An arginine on a β-strand of the bacterial protein HicA marks the target site, which also includes two histidines and a helix bearing a tyrosine. All structures and outcomes here are computer predictions, with binding judged from a modelled interface rather than measured.

Target sequence: MNKSHRSTLLAIFSLPVPATLEWRKIESLFVALGAQTIEGNGSRVRFELNGIIGTFHRPHPAKEAKPYQVKDARAFLENAGVKP

Starting minibinder, 73 residues: QDNLSEAERNEIIARHPDYFKRAREIKALLQKSSSKAAIKRIEKLEDELYEILQKLPDEEVDKVKEVYERILQ

The predicted pose of the binder on its target:
């Protein structure tokens, strides 16, 4: 996991939740942690990591994840046993 | 959150009937079934919930998500 992925991980666990974190950086972190990516219809994407499944929708047209999506990403990582 | 009264939660639900009718269906499916058909229906409902949230201001999304999480408990 590189420095950019580490920064993204710390941002996901930050309080308050960032409004400027790009979804592509969250997705790149999930893949770097070993998550399997399962593309769905439209913007839906699923990740499987350590037996945990998280379902997300890639934001559009904005590139930034909305705060609730960052909160969902944090819960997914916590459930998968990932700590910042 | 825990600070929302029952009246406040009911007002939020009443403002978003399309959201919370779908939320109730998701809860019912989660309680009754893990079949492939149920999973596909949940995914479709979640896609529709996402589209509803995209149209709301961030402050309203936070309120809706808080009530939704309580419903799923």
């Amino acid at each position: 996991m590189n420095k950019s992925h580490r920064s993204t991980l710390l941002a996901i666990f930050s309080l308050p939740v960032p409004a400027t974190l790009e979804w592509r950086k969250i997705e790149s972190l999930f893949v770097a942690l070993g998550a399997q990516t399962i593309e769905g219809n439209g913007s839906r994407v699923r990740f499987e990591l350590n037996g945990i499944i998280g379902t997300f929708h890639r934001p559009h047209p904005a590139k930034e994840a909305k705060p609730y999506q960052v909160k969902d990403a944090r819960a997914f990582l916590e459930n998968a046993g990932v700590k910042p | 959150q825990d600070n929302l009264s029952e009246a406040e939660r009911n007002e939020i639900i009443a403002r978003h009937p399309d959201y919370f009718k779908r939320a109730r269906e998701i809860k019912a499916l989660l309680q009754k079934s893990s079949s492939k058909a149920a999973i596909k229906r949940i995914e479709k409902l979640e896609d529709e919930l996402y589209e509803i949230l995209q149209k709301l201001p961030d402050e309203e999304v936070d309120k809706v998500k808080e009530v939704y999480e309580r419903i799923l408990q």

Initially, binder helix 3 pairs Glu43 and Asp47 with that arginine, Arg44, and sets Tyr50 against target His57 and His60. Binder helix 4 meets target Lys66, Tyr68, Lys71 and Asp72. Each round mutates the template, the best binder so far.

Round 1 combines Asp47→His, Tyr50→Gln and Gln54→Ile in helix 3, and predicted affinity falls sharply. The original residues supply a salt bridge to target Arg44 and hydrogen bonds to His57 and the backbone of Arg58 and His60. The variant cannot be placed reliably, and no single mutation can be blamed.

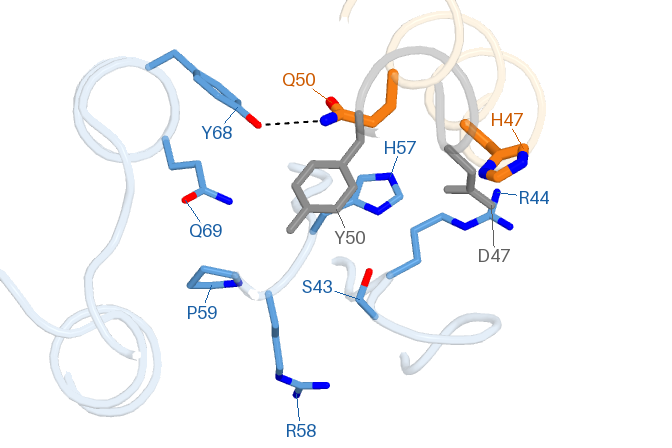
Tyr50→Gln and Asp47→His near target Arg44 and His57, with old side chains gray, new ones orange and target residues blue. These views use one predicted model apiece and draw its polar contacts as dashes; the text goes by what most predictions agree on, which may be fewer bonds.

Round 2, Phe20→Met with Tyr50→Phe, is more likely to bind, by the model, and becomes the template. Binder position 20, in helix 2, makes no lasting contact either way. Phe50 gives up the hydrogen bond to the target Arg58 backbone but rests against His57, Arg58 and His60, suggesting that the hydroxyl is dispensable.

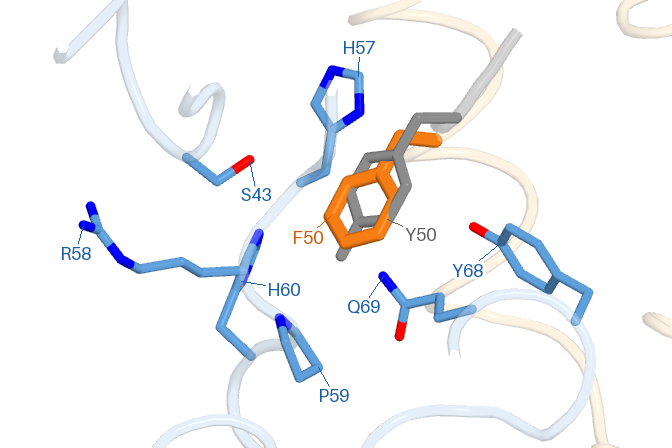
Tyr50→Phe beside target His57, Arg58 and His60.

Round 3 introduces Phe50→Leu and Val61→Ile, and the modelled interaction gets much weaker. Leucine removes the flat ring facing the target histidines, while isoleucine enlarges a helix 4 residue touching target Lys66 and Tyr68. Either could spoil the fit, but no dependable pose shows which.

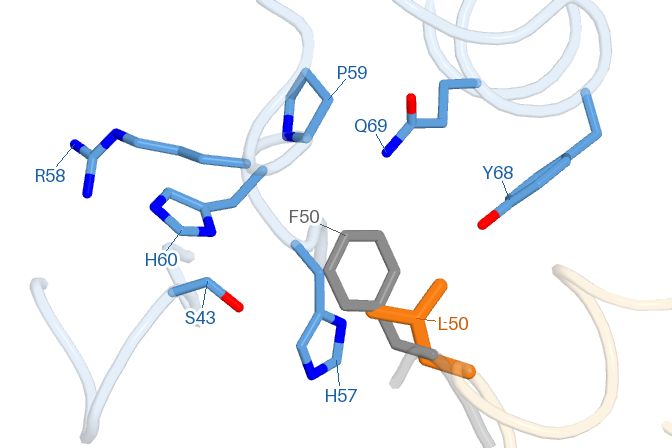
Phe50→Leu beside target His57, Arg58 and His60.

With Phe50→Asn and Lys65→Gln, round 4 has far lower predicted affinity. Asn50 still touches target His57 and hydrogen-bonds to Tyr68, but loses Arg58 and His60. Binder Gln65 only grazes target Tyr68, where lysine lies against the ring. The new polar contact apparently cannot replace the lost packing.

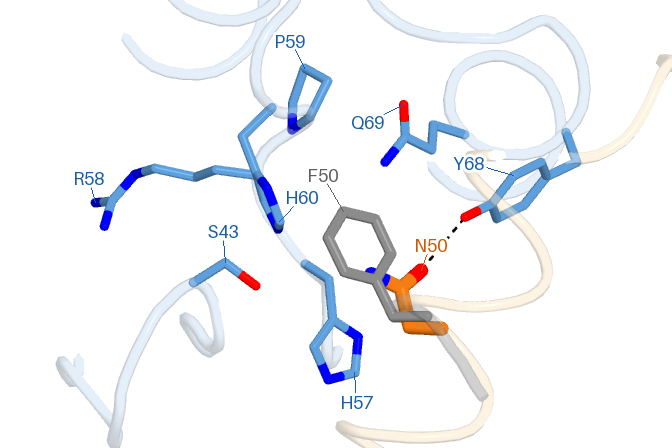
Phe50→Asn with target His57, His60 and Tyr68.

Round 5 brings Leu49→Ala and Val61→Ser; the modelled interaction gets much stronger, and both enter the template. Binder position 49 has no persistent contact before or after, and Ser61 keeps valine's contact with target Tyr68 but not Lys66. Target Arg44 now forms a salt bridge with binder Glu46 in place of Glu43, which gains a backbone hydrogen bond to it. Binder Gln54 adds a hydrogen bond to target His60. The smaller side chains may let helix 3 settle differently.

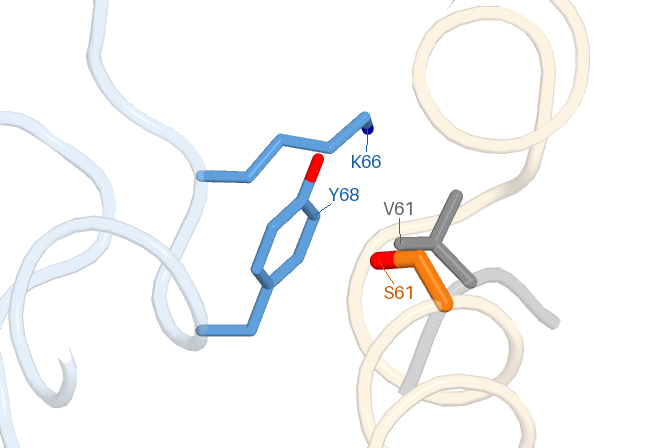
Val61→Ser near target Lys66 and Tyr68.

In round 6, Glu46→Arg and Leu56→Phe make binding much less likely, by the model, and leave the pose uncertain. Arginine replaces a salt bridge to target Arg44 with probable repulsion. Binder Leu56, in a loop, hydrogen-bonds to target Lys66 through its backbone, so the effect of changing its side chain is less clear.

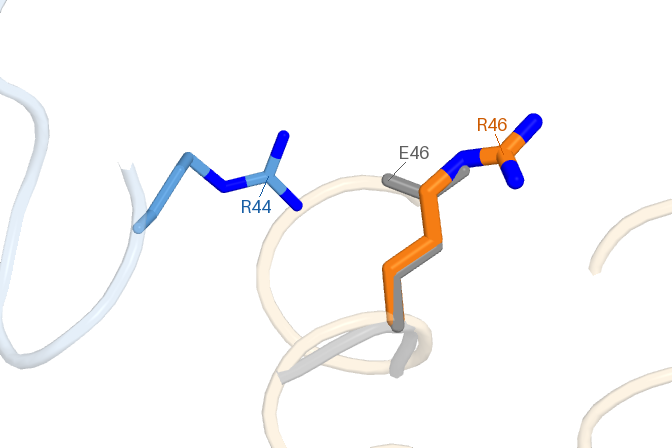
Glu46→Arg near target Arg44, overlaid on the template pose.

Round 7 tests Glu46→Leu, Asp47→Trp and Phe50→Gln, and predicted affinity drops steeply. Both acids that bridge to target Arg44 disappear, along with the ring against His57. Losing charge pairing and packing together plausibly explains why no clear binding mode emerges.

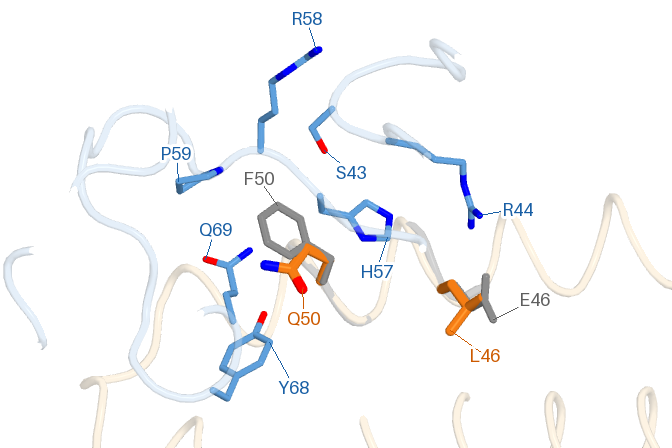
Phe50→Gln and Glu46→Leu near target Arg44 and His57, overlaid on the template pose.

Asp47→Phe and Glu51→Gln, in round 8, greatly weaken the modelled interaction. In the template, Asp47 links target Arg44 and His57, and Glu51 hydrogen-bonds to target His60. The new contacts are unresolved, but glutamine can still form hydrogen bonds whereas phenylalanine cannot, making position 47 the likelier cause.

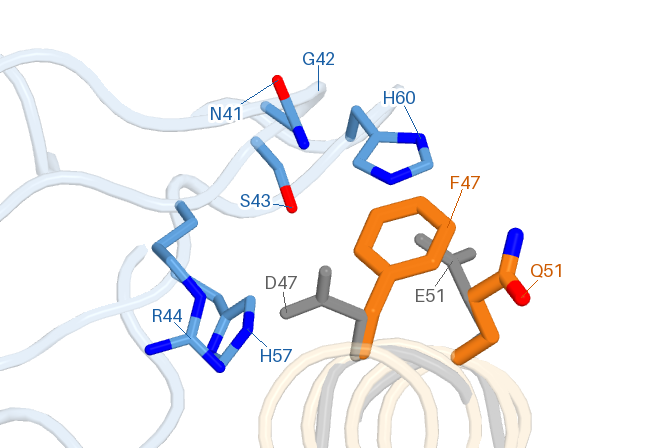
Asp47→Phe and Glu51→Gln near target Arg44, His57 and His60, overlaid on the template pose.

Round 9 pairs Glu46→Gln with Phe50→Val and is far less likely to bind, by the model. Glutamine retains glutamate's shape without the charge that attracts target Arg44, and valine may be too short to cover His57. The variant has no trustworthy placement to confirm either idea.

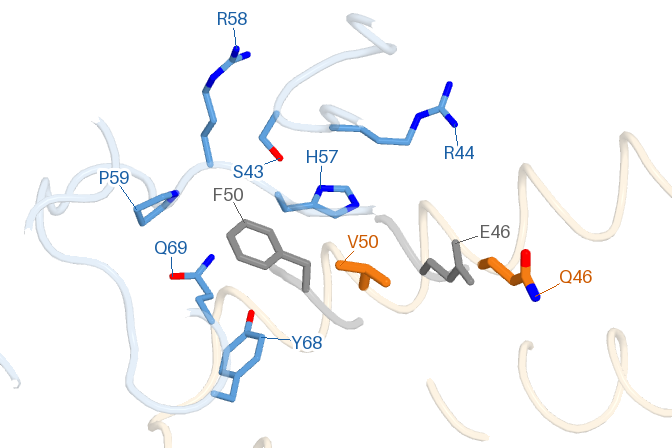
Phe50→Val and Glu46→Gln with target Arg44 and His57.

For round 10, Glu43→His and Leu53→Pro, predicted affinity is much lower and the pose indeterminate. The template's Glu43 lies along target Arg44, and its Leu53 against target Tyr68. Histidine removes negative charge near the arginine, while proline probably distorts helix 3.

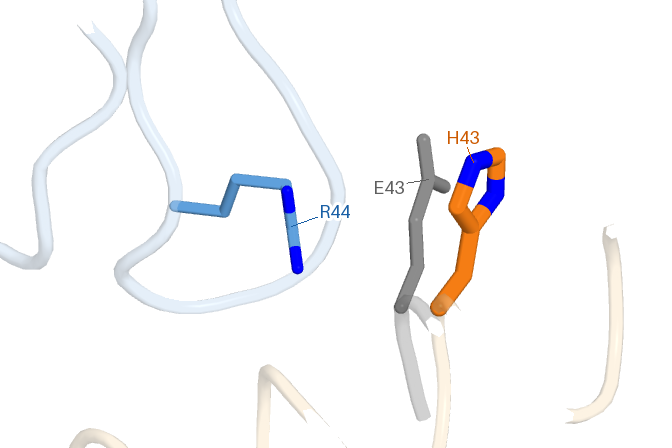
Glu43→His beside target Arg44, overlaid on the template pose.

Round 11 makes Leu53→Met and Ser61→Glu, and the modelled interaction becomes far weaker. Met53 still touches target Tyr68, and Glu61 adds a salt bridge to target Lys66, packing against Lys66 and Pro67, and a hydrogen bond to the Tyr68 backbone. Binder Asp62 loses its own bond to that backbone, but the contacts do not explain so large a decline.

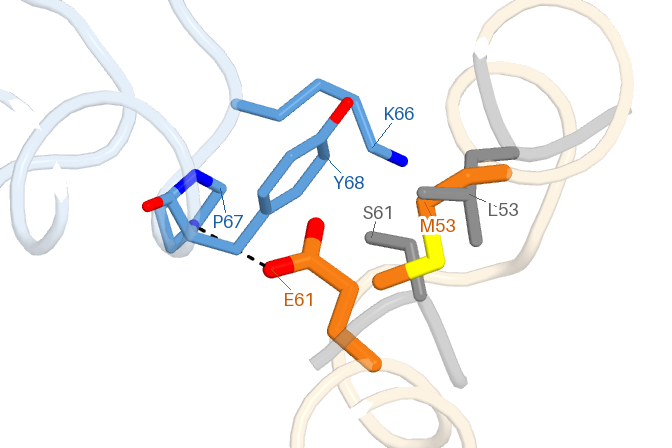
Ser61→Glu and Leu53→Met with target Lys66, Pro67 and Tyr68.

After Gln54→Arg and Asp62→Lys in round 12, predicted affinity is far lower. The template's Gln54 holds both the backbone and side chain of target His60, while its Asp62 engages target Lys71 and the Tyr68 backbone. Although the variant's position is unclear, two new positive charges probably suit this basic surface poorly.

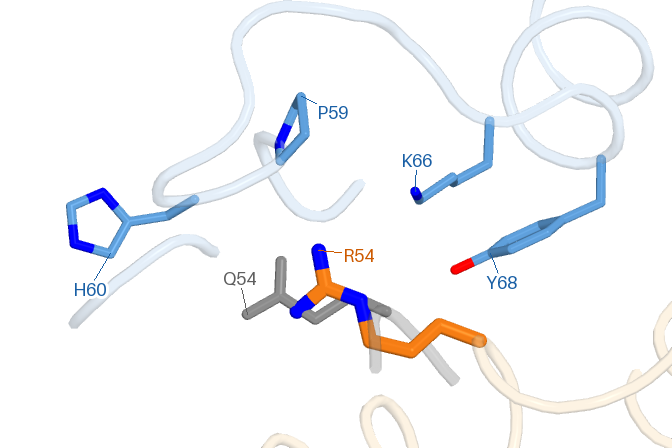
Gln54→Arg near target His60 and Lys66.

Round 13 joins Leu53→Asn, Asp62→Ser and Leu72→Met; predicted affinity is higher, and the template takes all three. Asn53 and Ser62 only brush the target, giving up the packing and backbone bond at its Tyr68 and the salt bridge to its Lys71. Binder position 72 remains without stable contact, and binder Ser61 shifts from target Tyr68 to Lys66. These changes offer no evident reason for the gain.

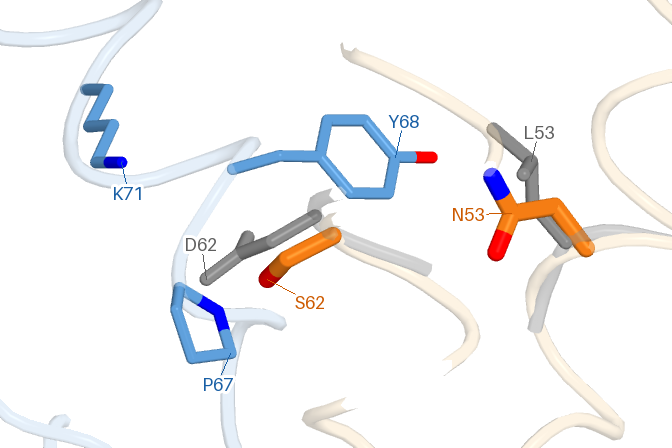
Asp62→Ser and Leu53→Asn with target Pro67, Tyr68 and Lys71.

Round 14 carries Glu46→Tyr and Glu51→Ser, and the model finds binding much less likely, with no settled pose. Tyrosine cannot reproduce the salt bridge to target Arg44, and serine may not reach His60 as glutamate does.

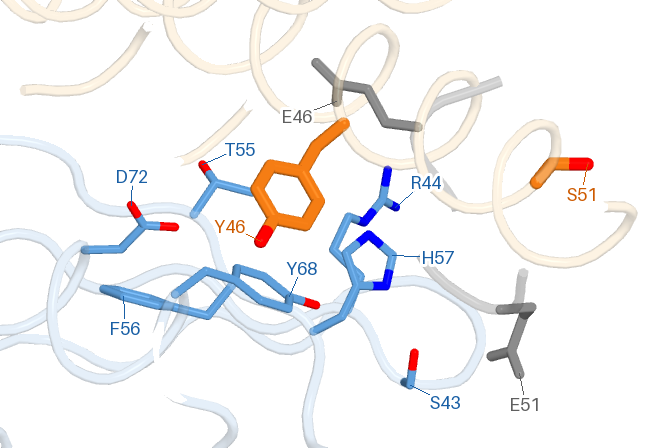
Glu46→Tyr and Glu51→Ser with target Arg44, His57 and Tyr68.

In round 15, Glu46→Ser and Phe50→Leu sharply weaken the modelled interaction. The acid facing target Arg44 and the ring on His57 are both removed, and the new contacts cannot be assigned. As in round 3, leucine seems a poor substitute for an aromatic ring, although neither round isolates it.

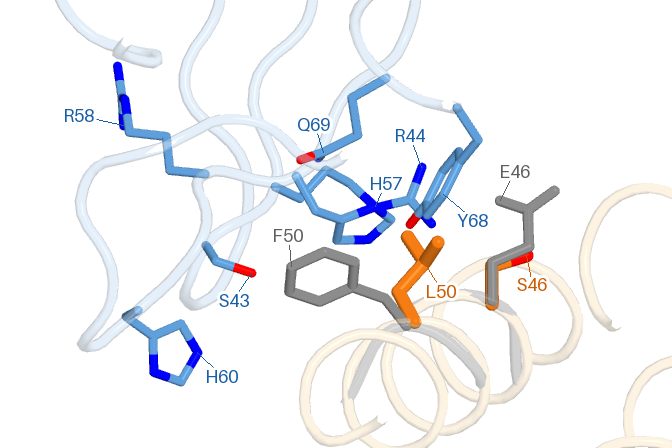
Phe50→Leu and Glu46→Ser near target Arg44 and His57, overlaid on the template pose.

Round 16 applies Asp47→Ile, Leu56→Asp and Lys65→Met, and predicted affinity is much lower. Isoleucine cannot keep the polar links to target Arg44 and His57, nor methionine the salt bridge to Asp72. Aspartate may also disturb the binder loop that meets target Lys66. No reliable structure separates these effects.

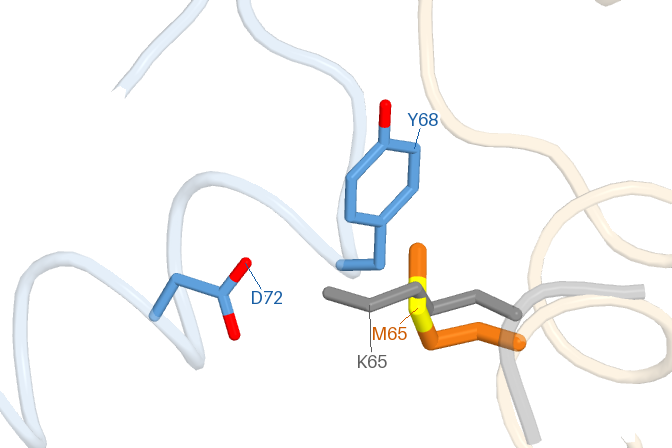
Lys65→Met near target Tyr68 and Asp72, overlaid on the template pose.

The best design is that of round 13, which retains the mutations of rounds 2 and 5 and has far higher predicted affinity than the start: QDNLSEAERNEIIARHPDYMKRAREIKALLQKSSSKAAIKRIEKLEDEAFEINQKLPDEESSKVKEVYERIMQ

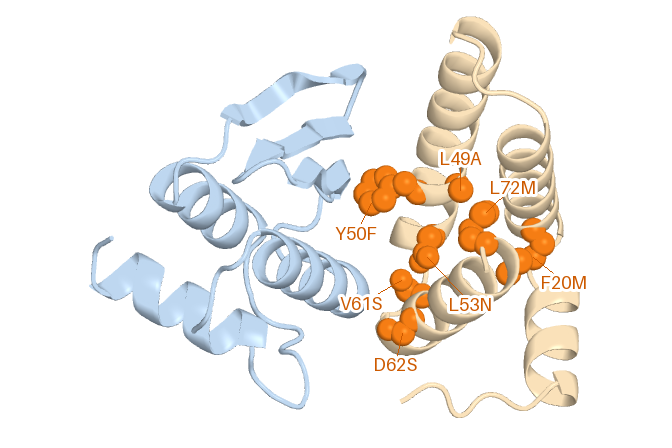
The final complex, with the target pale blue, the binder pale orange and side chains that differ from the start as orange spheres.

The predictions favor an acidic face on binder helix 3: Glu46 and Asp47 pair with target Arg44, and binder Glu43 with target Arg46. Beside these, they favor phenylalanine at binder position 50 against target His57, and hydrogen-bonding side chains at 51 and 54 for target His60. On helix 4, the favored design has Asp58 and a small Ser61 facing target Lys66, and Lys65 spanning target Tyr68 and Asp72, while binder positions 53 and 62 tolerate small, neutral polar residues. Because mutations always come in groups, these individual preferences remain inferences. The model disfavors designs that remove the acids around target Arg44, lose the ring at 50, add positive charge opposite basic residues, enlarge position 61 or put proline in helix 3.